A phenylalanine near the end of a helix stands out on this face of methylmalonyl-CoA mutase, a large aromatic side chain among mostly polar and charged neighbours. The target sequence, which may be just one domain of the enzyme, is paired here with a 69-residue minibinder.

Target: MMKVLVAKLGLDGHDRGALLLCKALREEGFDVIYTGLFATPEKVVDIAIKEKVDLIAMSLLDGSHMELFPKVAQLLKEKNLDIPLVGGGIIPEEDRVKLSELYRITGNFGPGTPLKKIVEHIKSRVLEKKFKNST

Starting binder: QKYSKKLKKLIKKAKKLAKKELKKEDEHDEDAFLDIAYRAAEKLKKYVDSEEDFKQIFMAAKKELKALQ

Predicted structure:
Amino acid sequence: MMKVLVAKLGLDGHDRGALLLCKALREEGFDVIYTGLFATPEKVVDIAIKEKVDLIAMSLLDGSHMELFPKVAQLLKEKNLDIPLVGGGIIPEEDRVKLSELYRITGNFGPGTPLKKIVEHIKSRVLEKKFKNST
Amino acid sequence: QKYSKKLKKLIKKAKKLAKKELKKEDEHDEDAFLDIAYRAAEKLKKYVDSEEDFKQIFMAAKKELKALQ
Repeated sequence: MMKVLVAKLGLDGHDRGALLLCKALREEGFDVIYTGLFATPEKVVDIAIKEKVDLIAMSLLDGSHMELFPKVAQLLKEKNLDIPLVGGGIIPEEDRVKLSELYRITGNFGPGTPLKKIVEHIKSRVLEKKFKNST
Repeated sequence: QKYSKKLKKLIKKAKKLAKKELKKEDEHDEDAFLDIAYRAAEKLKKYVDSEEDFKQIFMAAKKELKALQ
């Protein structure tokens, strides 16, 4: 049973998309933990460690993704944790490329992205990590 | 590791499907390769006998796409 942390960061009060993603992931057989609104990067990482999650899916619609998403990645790196990170929200293409190339924060899906595509990407990242570790 | 005749055929099919899907994509970054390889393997999942065999077709498809870069 793979465990996914769904995180809403910053001062973003938009939780419907995150809750729908949680439901979709649970329907696909994931054990899903949701941070609730307004999680800090530190709180996200603390929960991820405590719950031993296999992936963190981060959401932010209010434009602070280039500050907050990299902070999560930095905190994980400082703790020598290699947990896959997936982003989403209102993310300009330039930022999407930077997040992937500099921090390996992938996906970075916009608000109109079908849930099926987001779930597929989460599955592929989780399985890639699982299969990498079992060589 | 020894692969069955069936698994060898599935690996070839997964690579072919992944390359076909890649031609439809405008973006050829590593994130796209991962998702395309997963989709190719998933199309064949009903024929796959074990998780280990699924791993082999998925990782082979991913490696094939990466080699095209």

All structures and binding effects here are predictions, made by evaluating modelled interfaces, and nothing is measured.

That phenylalanine is the target's Phe131, and it shares its helix with Glu120, His121, Ser124, Leu127 and Glu128. The binder lays its second and third helices along this stretch, while the loop before its second helix reaches the target's Glu93 and Arg96. Each trial makes one or two swaps in the parent sequence, meaning the best design up to that point, and is compared with it.

## Trial 1: Asp35

Swapping Asp35 to Asn, in the binder's second helix, is predicted to destabilize the complex. Asp35 rests against the target's His121 and hydrogen bonds to it and to Ser124, though it also lies near the negative Glu120. Asparagine keeps the shape and removes the charge, but the variant cannot be placed on the target with confidence. The carboxylate may be worth more as a hydrogen-bond acceptor than it costs in repulsion. The swap is dropped.

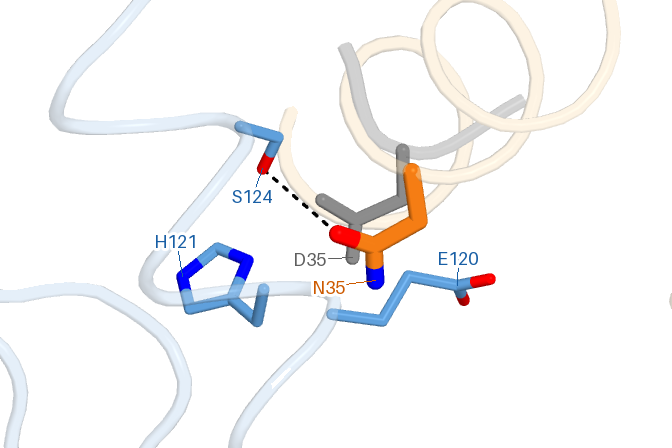
Asp35 to Asn near Glu120, His121 and Ser124, with the old side chain gray, the new one orange and the target's residues blue. The close-ups each come from a single predicted structure, whose polar contacts are dashed; the text counts only contacts that most of the models share.

## Trial 2: Glu27 and Asp35

With Glu27 to Leu and Asp35 to Asn together, predicted affinity is lower. The binder's Glu27, in the loop, forms a salt bridge with the target's Arg96 while sitting close to the like-charged Glu93. Leucine can supply neither the attraction nor the repulsion. Again there is no reliable pose, and since Asn35 alone has that effect, little can be learned about the leucine. The parent sequence is unchanged.

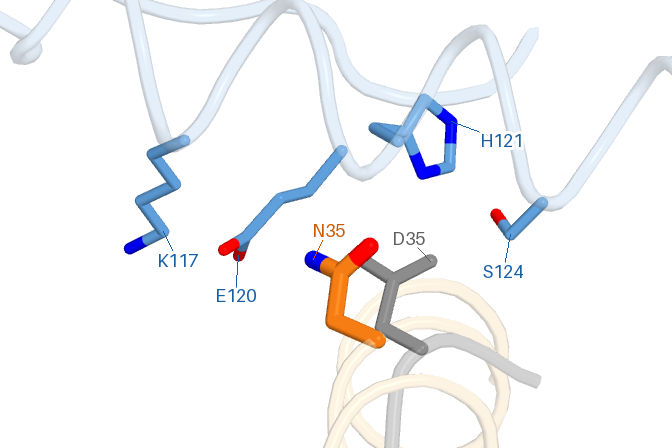
Asp35 to Asn, shown with the target's Lys117, Glu120, His121 and Ser124.

## Trial 3: Lys55

Lys55 to Ile, in the binder's third helix, gives a far better predicted binder. The lysine lies against the target's Phe131 and hydrogen bonds to Ser134. Isoleucine gives up that bond and packs against Leu127, Lys130 and Phe131. A branched hydrocarbon probably suits this patch, made of a leucine, an aromatic ring and the stem of a lysine, better than a flexible charged chain does.

Other contacts shift too. The binder's Phe54 now touches Leu127, Asp31 pairs with Arg96, and Leu34 trades Glu128 for His121, while Asp35 moves away from Glu120 and Ser124. Ile55 becomes part of the parent sequence.

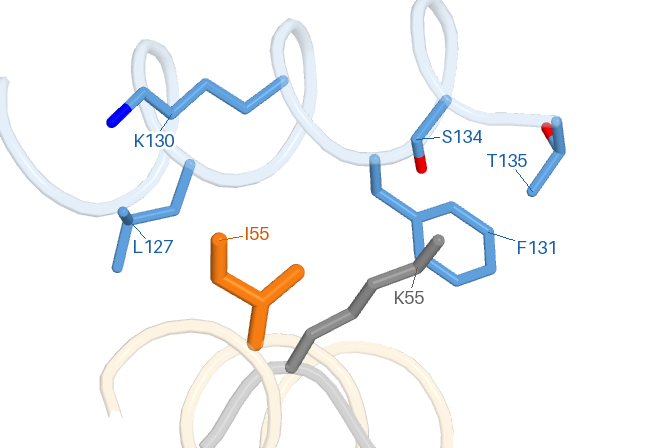
Lys55 to Ile beside the target's Leu127, Lys130, Phe131, Ser134 and Thr135.

## Trial 4: Tyr38

Predicted binding is much weaker when Tyr38 is swapped to Glu. This tyrosine, in the binder's second helix, covers the target's Glu120, Lys123, Ser124 and Leu127. The variant has no dependable pose, so the explanation rests on the old contacts: glutamate removes a broad packing surface and would bring a negative charge close to Glu120. Tyr38 stays.

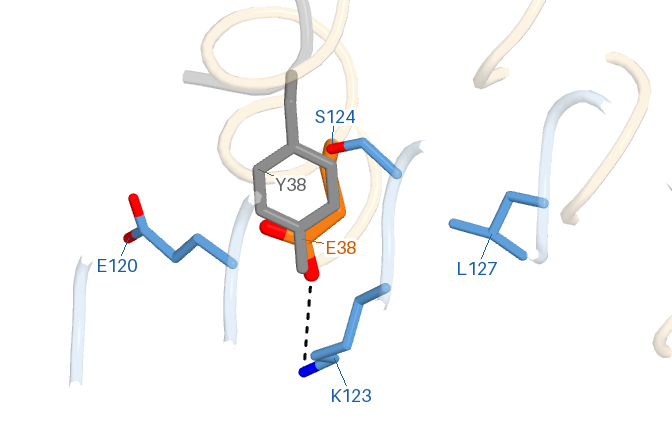
Tyr38 to Glu among the target's Glu120, Lys123, Ser124 and Leu127.

## Trial 5: Asp26 and Asp31

Asp26 to Glu combined with Asp31 to Glu is predicted to be harmful. Binder position 26, in the loop, has no lasting contact with the target in either form. Asp31, early in the second helix, forms a salt bridge with the target's Arg96, touches Thr106 and hydrogen bonds to the backbone of Gly107. Glu31 keeps the Thr106 and Gly107 contacts and reaches His121, but it loses Arg96, as does the binder's Asp29. The extra methylene may misplace the charge, although this pair cannot separate the two swaps. Neither is kept.

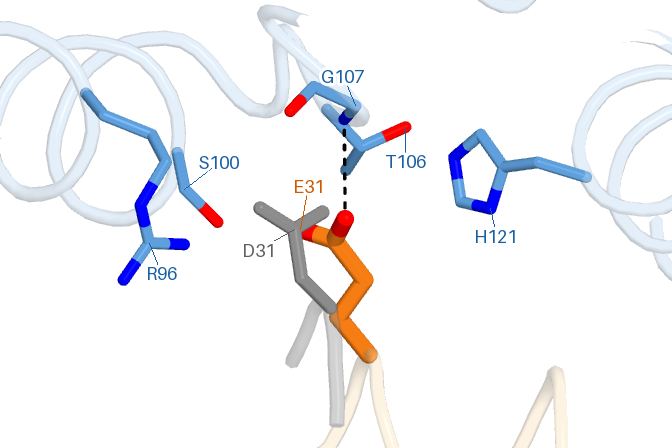
Asp31 to Glu with the target's Arg96, Ser100, Thr106, Gly107 and His121.

## Trial 6: Gln56 and Phe58

Two swaps in the third helix, Gln56 to Arg and Phe58 to Leu, make a poorer predicted binder. Gln56 only grazes the target's Phe131, and arginine finds no steady partner. The ring of Phe58 spans the target's Ser124, Leu127 and Glu128, whereas leucine reaches only Leu127. The binder's Asp31 also exchanges its Arg96 salt bridge for a hydrogen bond to Ser100. Reduced packing at position 58 is a plausible cause, but Arg56 may contribute. Both swaps are discarded.

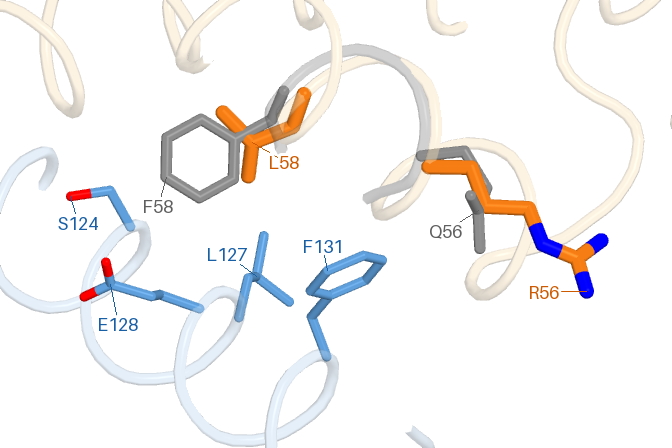
Phe58 to Leu and Gln56 to Arg, with the target's Ser124, Leu127, Glu128 and Phe131.

## Trial 7: Leu34

Leu34 to Met is predicted to destabilize the complex severely. From the binder's second helix, Leu34 nestles among the target's Thr106, His121, Ser124 and Arg125. Methionine keeps Ser124 and Arg125 but leaves Thr106 and His121 for Glu128, which the binder's Phe58 stops touching. Both side chains are hydrophobic, so the difference seems to be shape: the branched leucine fills a spot that the longer, more flexible methionine does not. Leu34 is retained.

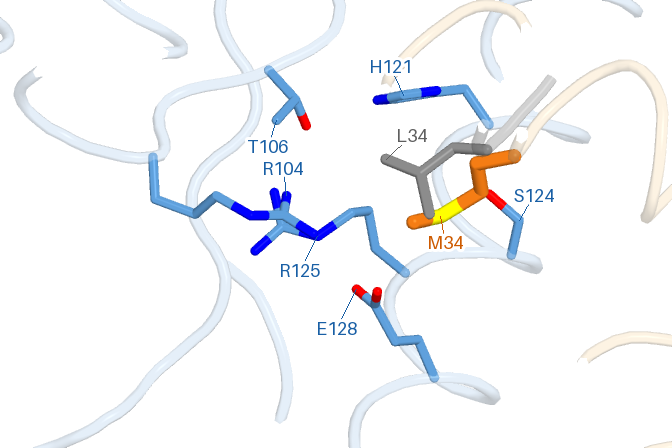
Leu34 to Met amid the target's Arg104, Thr106, His121, Ser124, Arg125 and Glu128.

## Trial 8: Phe58 and Lys62

Pairing Phe58 to Leu with Lys62 to Arg lowers predicted affinity. At binder position 62, late in the third helix, arginine behaves like lysine, forming a salt bridge with the target's Glu128 while lying near the positive Arg104. Leu58 again touches only Leu127, and the binder's Asp31 again lets go of Arg96. With the contacts at 62 unchanged, suspicion falls on the loss of the ring at 58, though the leucine is not tested alone. The parent sequence stands.

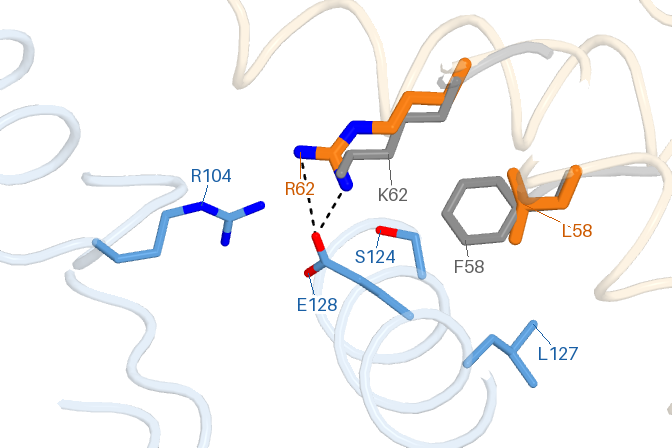
Phe58 to Leu and Lys62 to Arg near the target's Arg104, Ser124, Leu127 and Glu128.

## Trial 9: Glu51 and Lys62

Glu51 to Tyr together with Lys62 to Tyr yields a much poorer predicted binder. The original residues hold salt bridges toward opposite ends of the binder's third helix, Glu51 with the target's Lys130 and Lys62 with Glu128. Tyrosine is bulky and uncharged and can reproduce neither. No trustworthy pose emerges, and it is unclear which swap does more damage. Both charged residues stay.

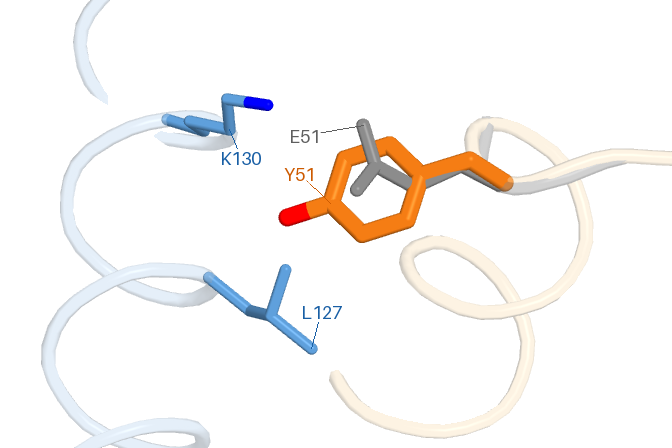
Glu51 to Tyr near the target's Leu127 and Lys130, with the variant laid onto the pose of the parent sequence.

## Trial 10: Glu27 and Asp29

When the binder's loop takes Glu27 to Arg and Asp29 to Gln, predicted binding is weaker. Both acids sit near the target's Glu93, and the swaps remove that repulsion. However, Arg27 makes no steady contact, and Gln29 replaces a salt bridge to Arg96 with a hydrogen bond to Glu93. The binder's Asp31 loses Arg96 as well. Leaving that arginine without its acidic partners probably outweighs the relief near Glu93. The pair is not carried forward.

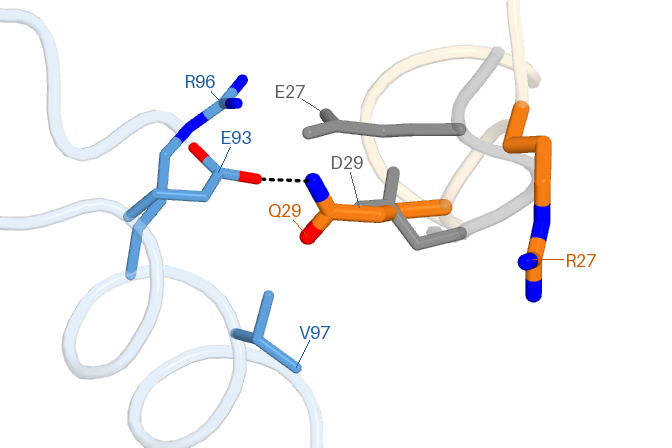
Asp29 to Gln and Glu27 to Arg beside the target's Glu93, Arg96 and Val97.

## Trial 11: Glu30 and Phe58

Glu30 to Arg with Phe58 to Leu is predicted to be very harmful. Glu30, at the start of the binder's second helix, packs against the target's Arg104 and forms a salt bridge with it, despite the nearby Glu128. Arg30 pairs with the target's Glu101 instead, and Leu58 once more contacts Leu127 alone. The drop is larger than in the other trials with Leu58, which hints that the new salt bridge is a poor substitute for the old one. Neither swap is adopted.

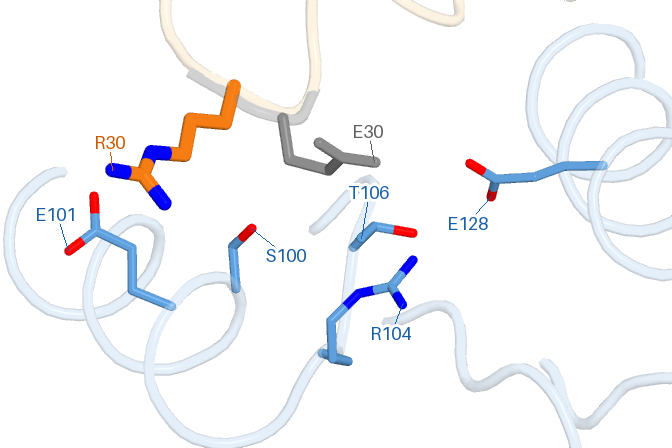
Glu30 to Arg with the target's Ser100, Glu101, Arg104, Thr106 and Glu128.

## Trial 12: Asp29

On its own, Asp29 to Tyr gives lower predicted affinity. The aspartate in the binder's loop pairs with the target's Arg96, while the tyrosine settles against nothing on the target. The binder's Asp31 also turns from Arg96 to Ser100, and Leu34 shifts from His121 to Glu128. As with glutamine at this position, losing the charge seems to loosen the whole arrangement around Arg96. Asp29 remains.

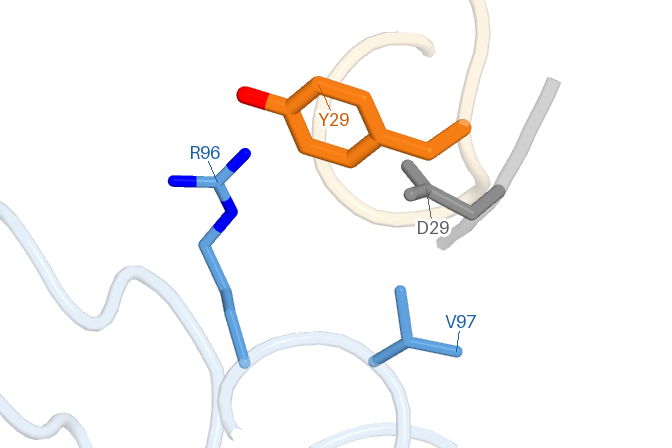
Asp29 to Tyr next to the target's Arg96 and Val97.

## Trial 13: Glu27 and Gln56

Glu27 to Lys and Gln56 to His are together predicted to stabilize the complex. In the binder's loop, Glu27 faces the like charge of the target's Glu93. Lys27 packs against that residue and forms a salt bridge with it, at the price of lying near Arg96. In the third helix, His56 rests against the target's Phe131, which glutamine only brushes, and the binder's Lys63 loses touch with that ring.

Either swap could account for the gain. Unlike the Arg27 variant of trial 10, this one leaves Asp29 in place and keeps the salt bridges to Arg96. Both swaps join Ile55 in the parent sequence.

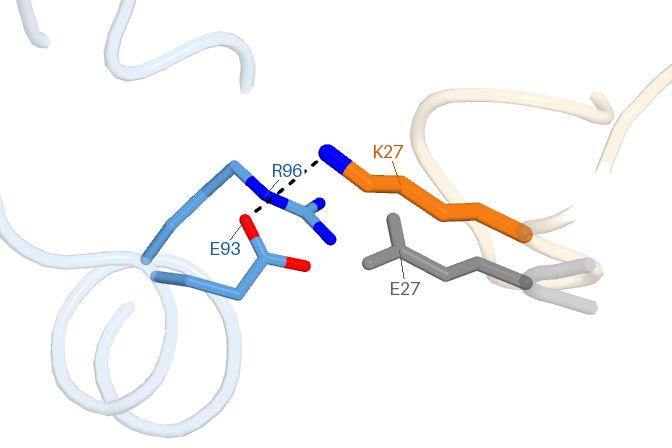
Glu27 to Lys with the target's Glu93 and Arg96.

## Trial 14: Asp31 and Glu52

Predicted binding is far weaker with Asp31 to Glu plus Glu52 to Asn. Glu31 keeps the hydrogen bond to the backbone of the target's Gly107 and leans on Thr106 and His121, but gives up the salt bridge to Arg96. The binder's Lys27 no longer packs on Glu93, nor Glu30 on Arg104. Position 52, in the third helix, has no steady target contact before or after, so the contacts do not reveal its part in so large a drop. The parent sequence is kept.

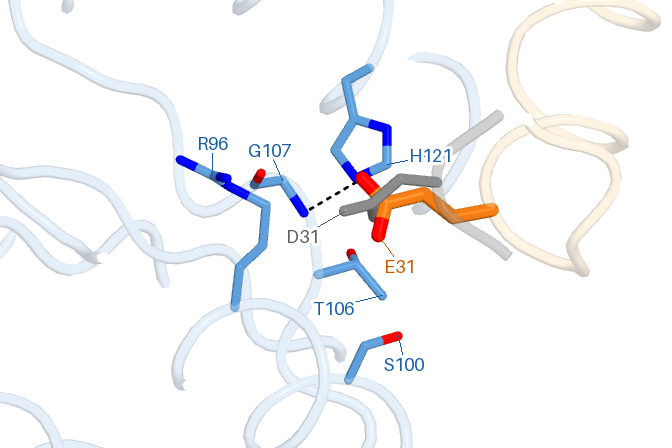
Asp31 to Glu, drawn with the target's Arg96, Ser100, Thr106, Gly107 and His121.

## Trial 15: Asp31

Asp31 to Glu alone makes a poorer predicted binder. The longer side chain again keeps the target's Gly107 and touches Thr106 and His121 while losing Arg96, and the binder's Asp29 loses its own salt bridge to that arginine. This isolates the swap as unfavorable. The charge is identical, so length is the likely reason: aspartate appears to reach the Gly107 backbone and Arg96 at once, and glutamate does not. Asp31 stays.

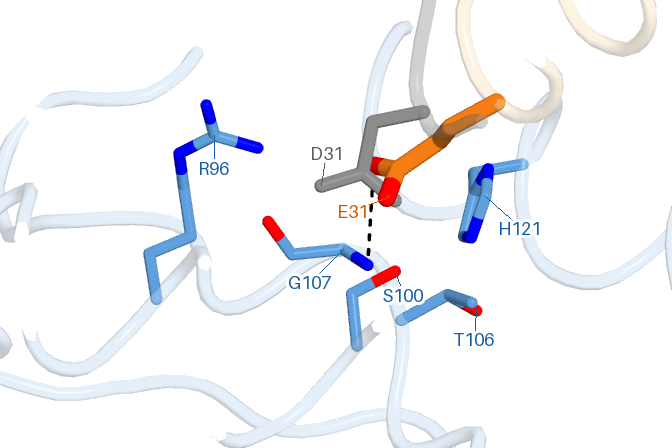
The single swap Asp31 to Glu near the target's Arg96, Ser100, Thr106, Gly107 and His121.

## Trial 16: Ala60 and Lys63

Ala60 to Ser with Lys63 to Gln is predicted to be harmless, leaving binding about the same. Both positions are in the binder's third helix, and neither original residue holds a steady contact with the target. Ser60 makes none either, and Gln63 just skims the target's Phe131. Such peripheral positions seem to tolerate these polar replacements. With no gain, the parent sequence is unchanged.

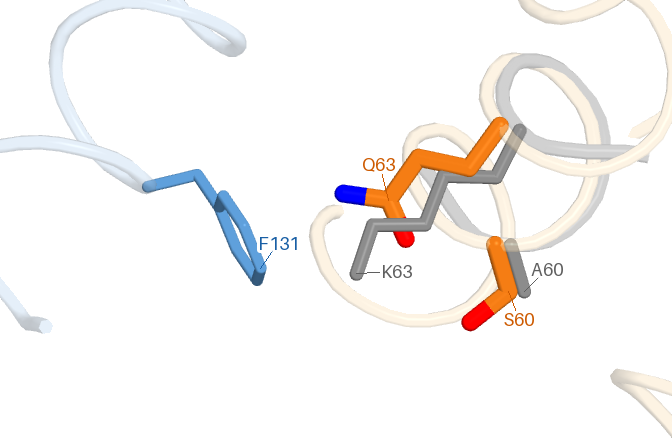
Lys63 to Gln and Ala60 to Ser, shown with the target's Phe131.

## Trial 17: Phe58

Swapping Phe58 to Ser sharply lowers predicted affinity. Where the ring covers the target's Ser124, Leu127 and Glu128, the small polar serine hardly reaches Leu127. The binder's Glu30 also loses its packing and salt bridge with Arg104. This single swap shows that the position matters and, in line with the leucine variants, suggests that it needs a large side chain to span the target helix. Phe58 is retained.

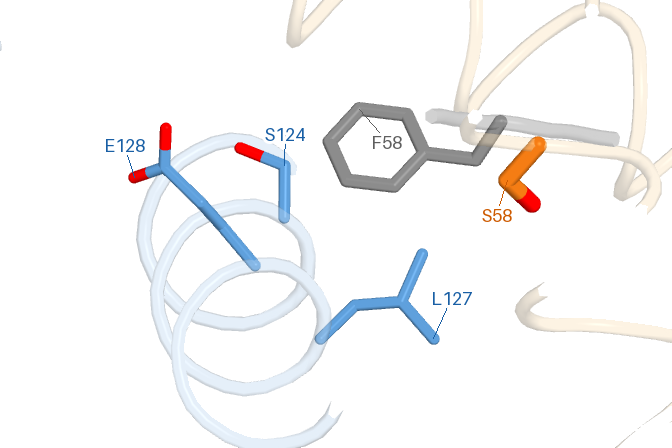
Phe58 to Ser opposite the target's Ser124, Leu127 and Glu128.

## Trial 18: Asp31 and Glu42

The combination of Asp31 to Glu and Glu42 to Lys is predicted to destabilize the complex. Glu42, in the binder's second helix, has no lasting target contact, whereas Lys42 forms a salt bridge with the target's Glu120. Glu31 again trades Arg96 for Thr106 and His121. The outcome resembles that of Glu31 alone, so the new salt bridge does not make up for it, and the value of Lys42 by itself remains unknown. Neither swap is kept.

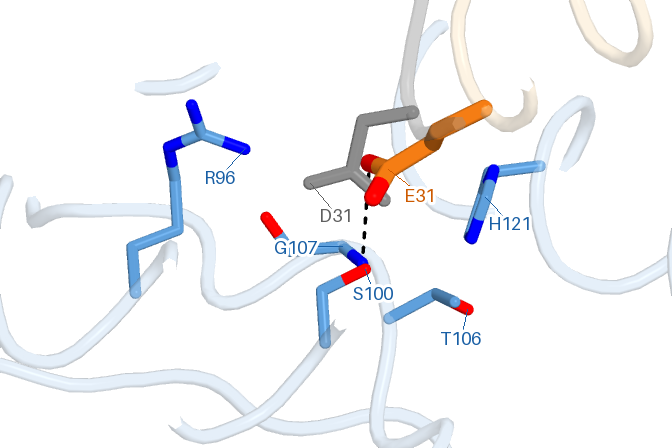
Asp31 to Glu among the target's Arg96, Ser100, Thr106, Gly107 and His121.

## The resulting design

The best design comes from trial 13 and differs from the start by Glu27 to Lys, Lys55 to Ile and Gln56 to His. Its predicted binding is far stronger than that of the starting binder, and its interface is modelled with confidence.

Final binder: QKYSKKLKKLIKKAKKLAKKELKKEDKHDEDAFLDIAYRAAEKLKKYVDSEEDFIHIFMAAKKELKALQ

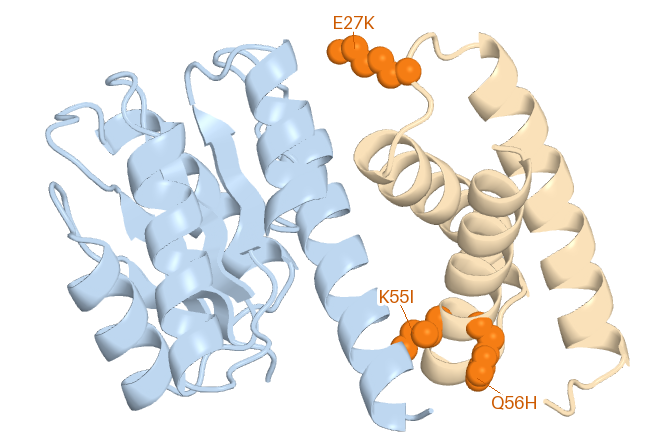
The whole final complex, with the target pale blue, the binder pale orange and the side chains that differ from the start as orange spheres.

## What the target wants

The predictions favor well-fitted hydrophobic side chains along the target's helix from Glu120 to Phe131. The clearest gain is isoleucine at binder position 55, against the target's Leu127, Lys130 and Phe131. The binder's Tyr38 and Phe58 provide broad aromatic cover, and its branched Leu34 fits among the target's Thr106, His121 and Arg125.

Around this core, the predictions favor specific charges: binder Asp29 and Asp31 for the target's Arg96, and binder Asp35 for His121. Evidence from paired swaps alone also supports keeping the binder's Glu30 for Arg104, Glu51 for Lys130 and Lys62 for Glu128, and adding Lys27 for Glu93 together with His56 for Phe131.

The changes to avoid, by these predictions, are shrinking the aromatics or making them polar, and neutralizing an acid that already has a partner just to escape a nearby like charge. Even conservative swaps deserve caution, since methionine at 34, glutamate at 31 and asparagine at 35 each lower predicted affinity.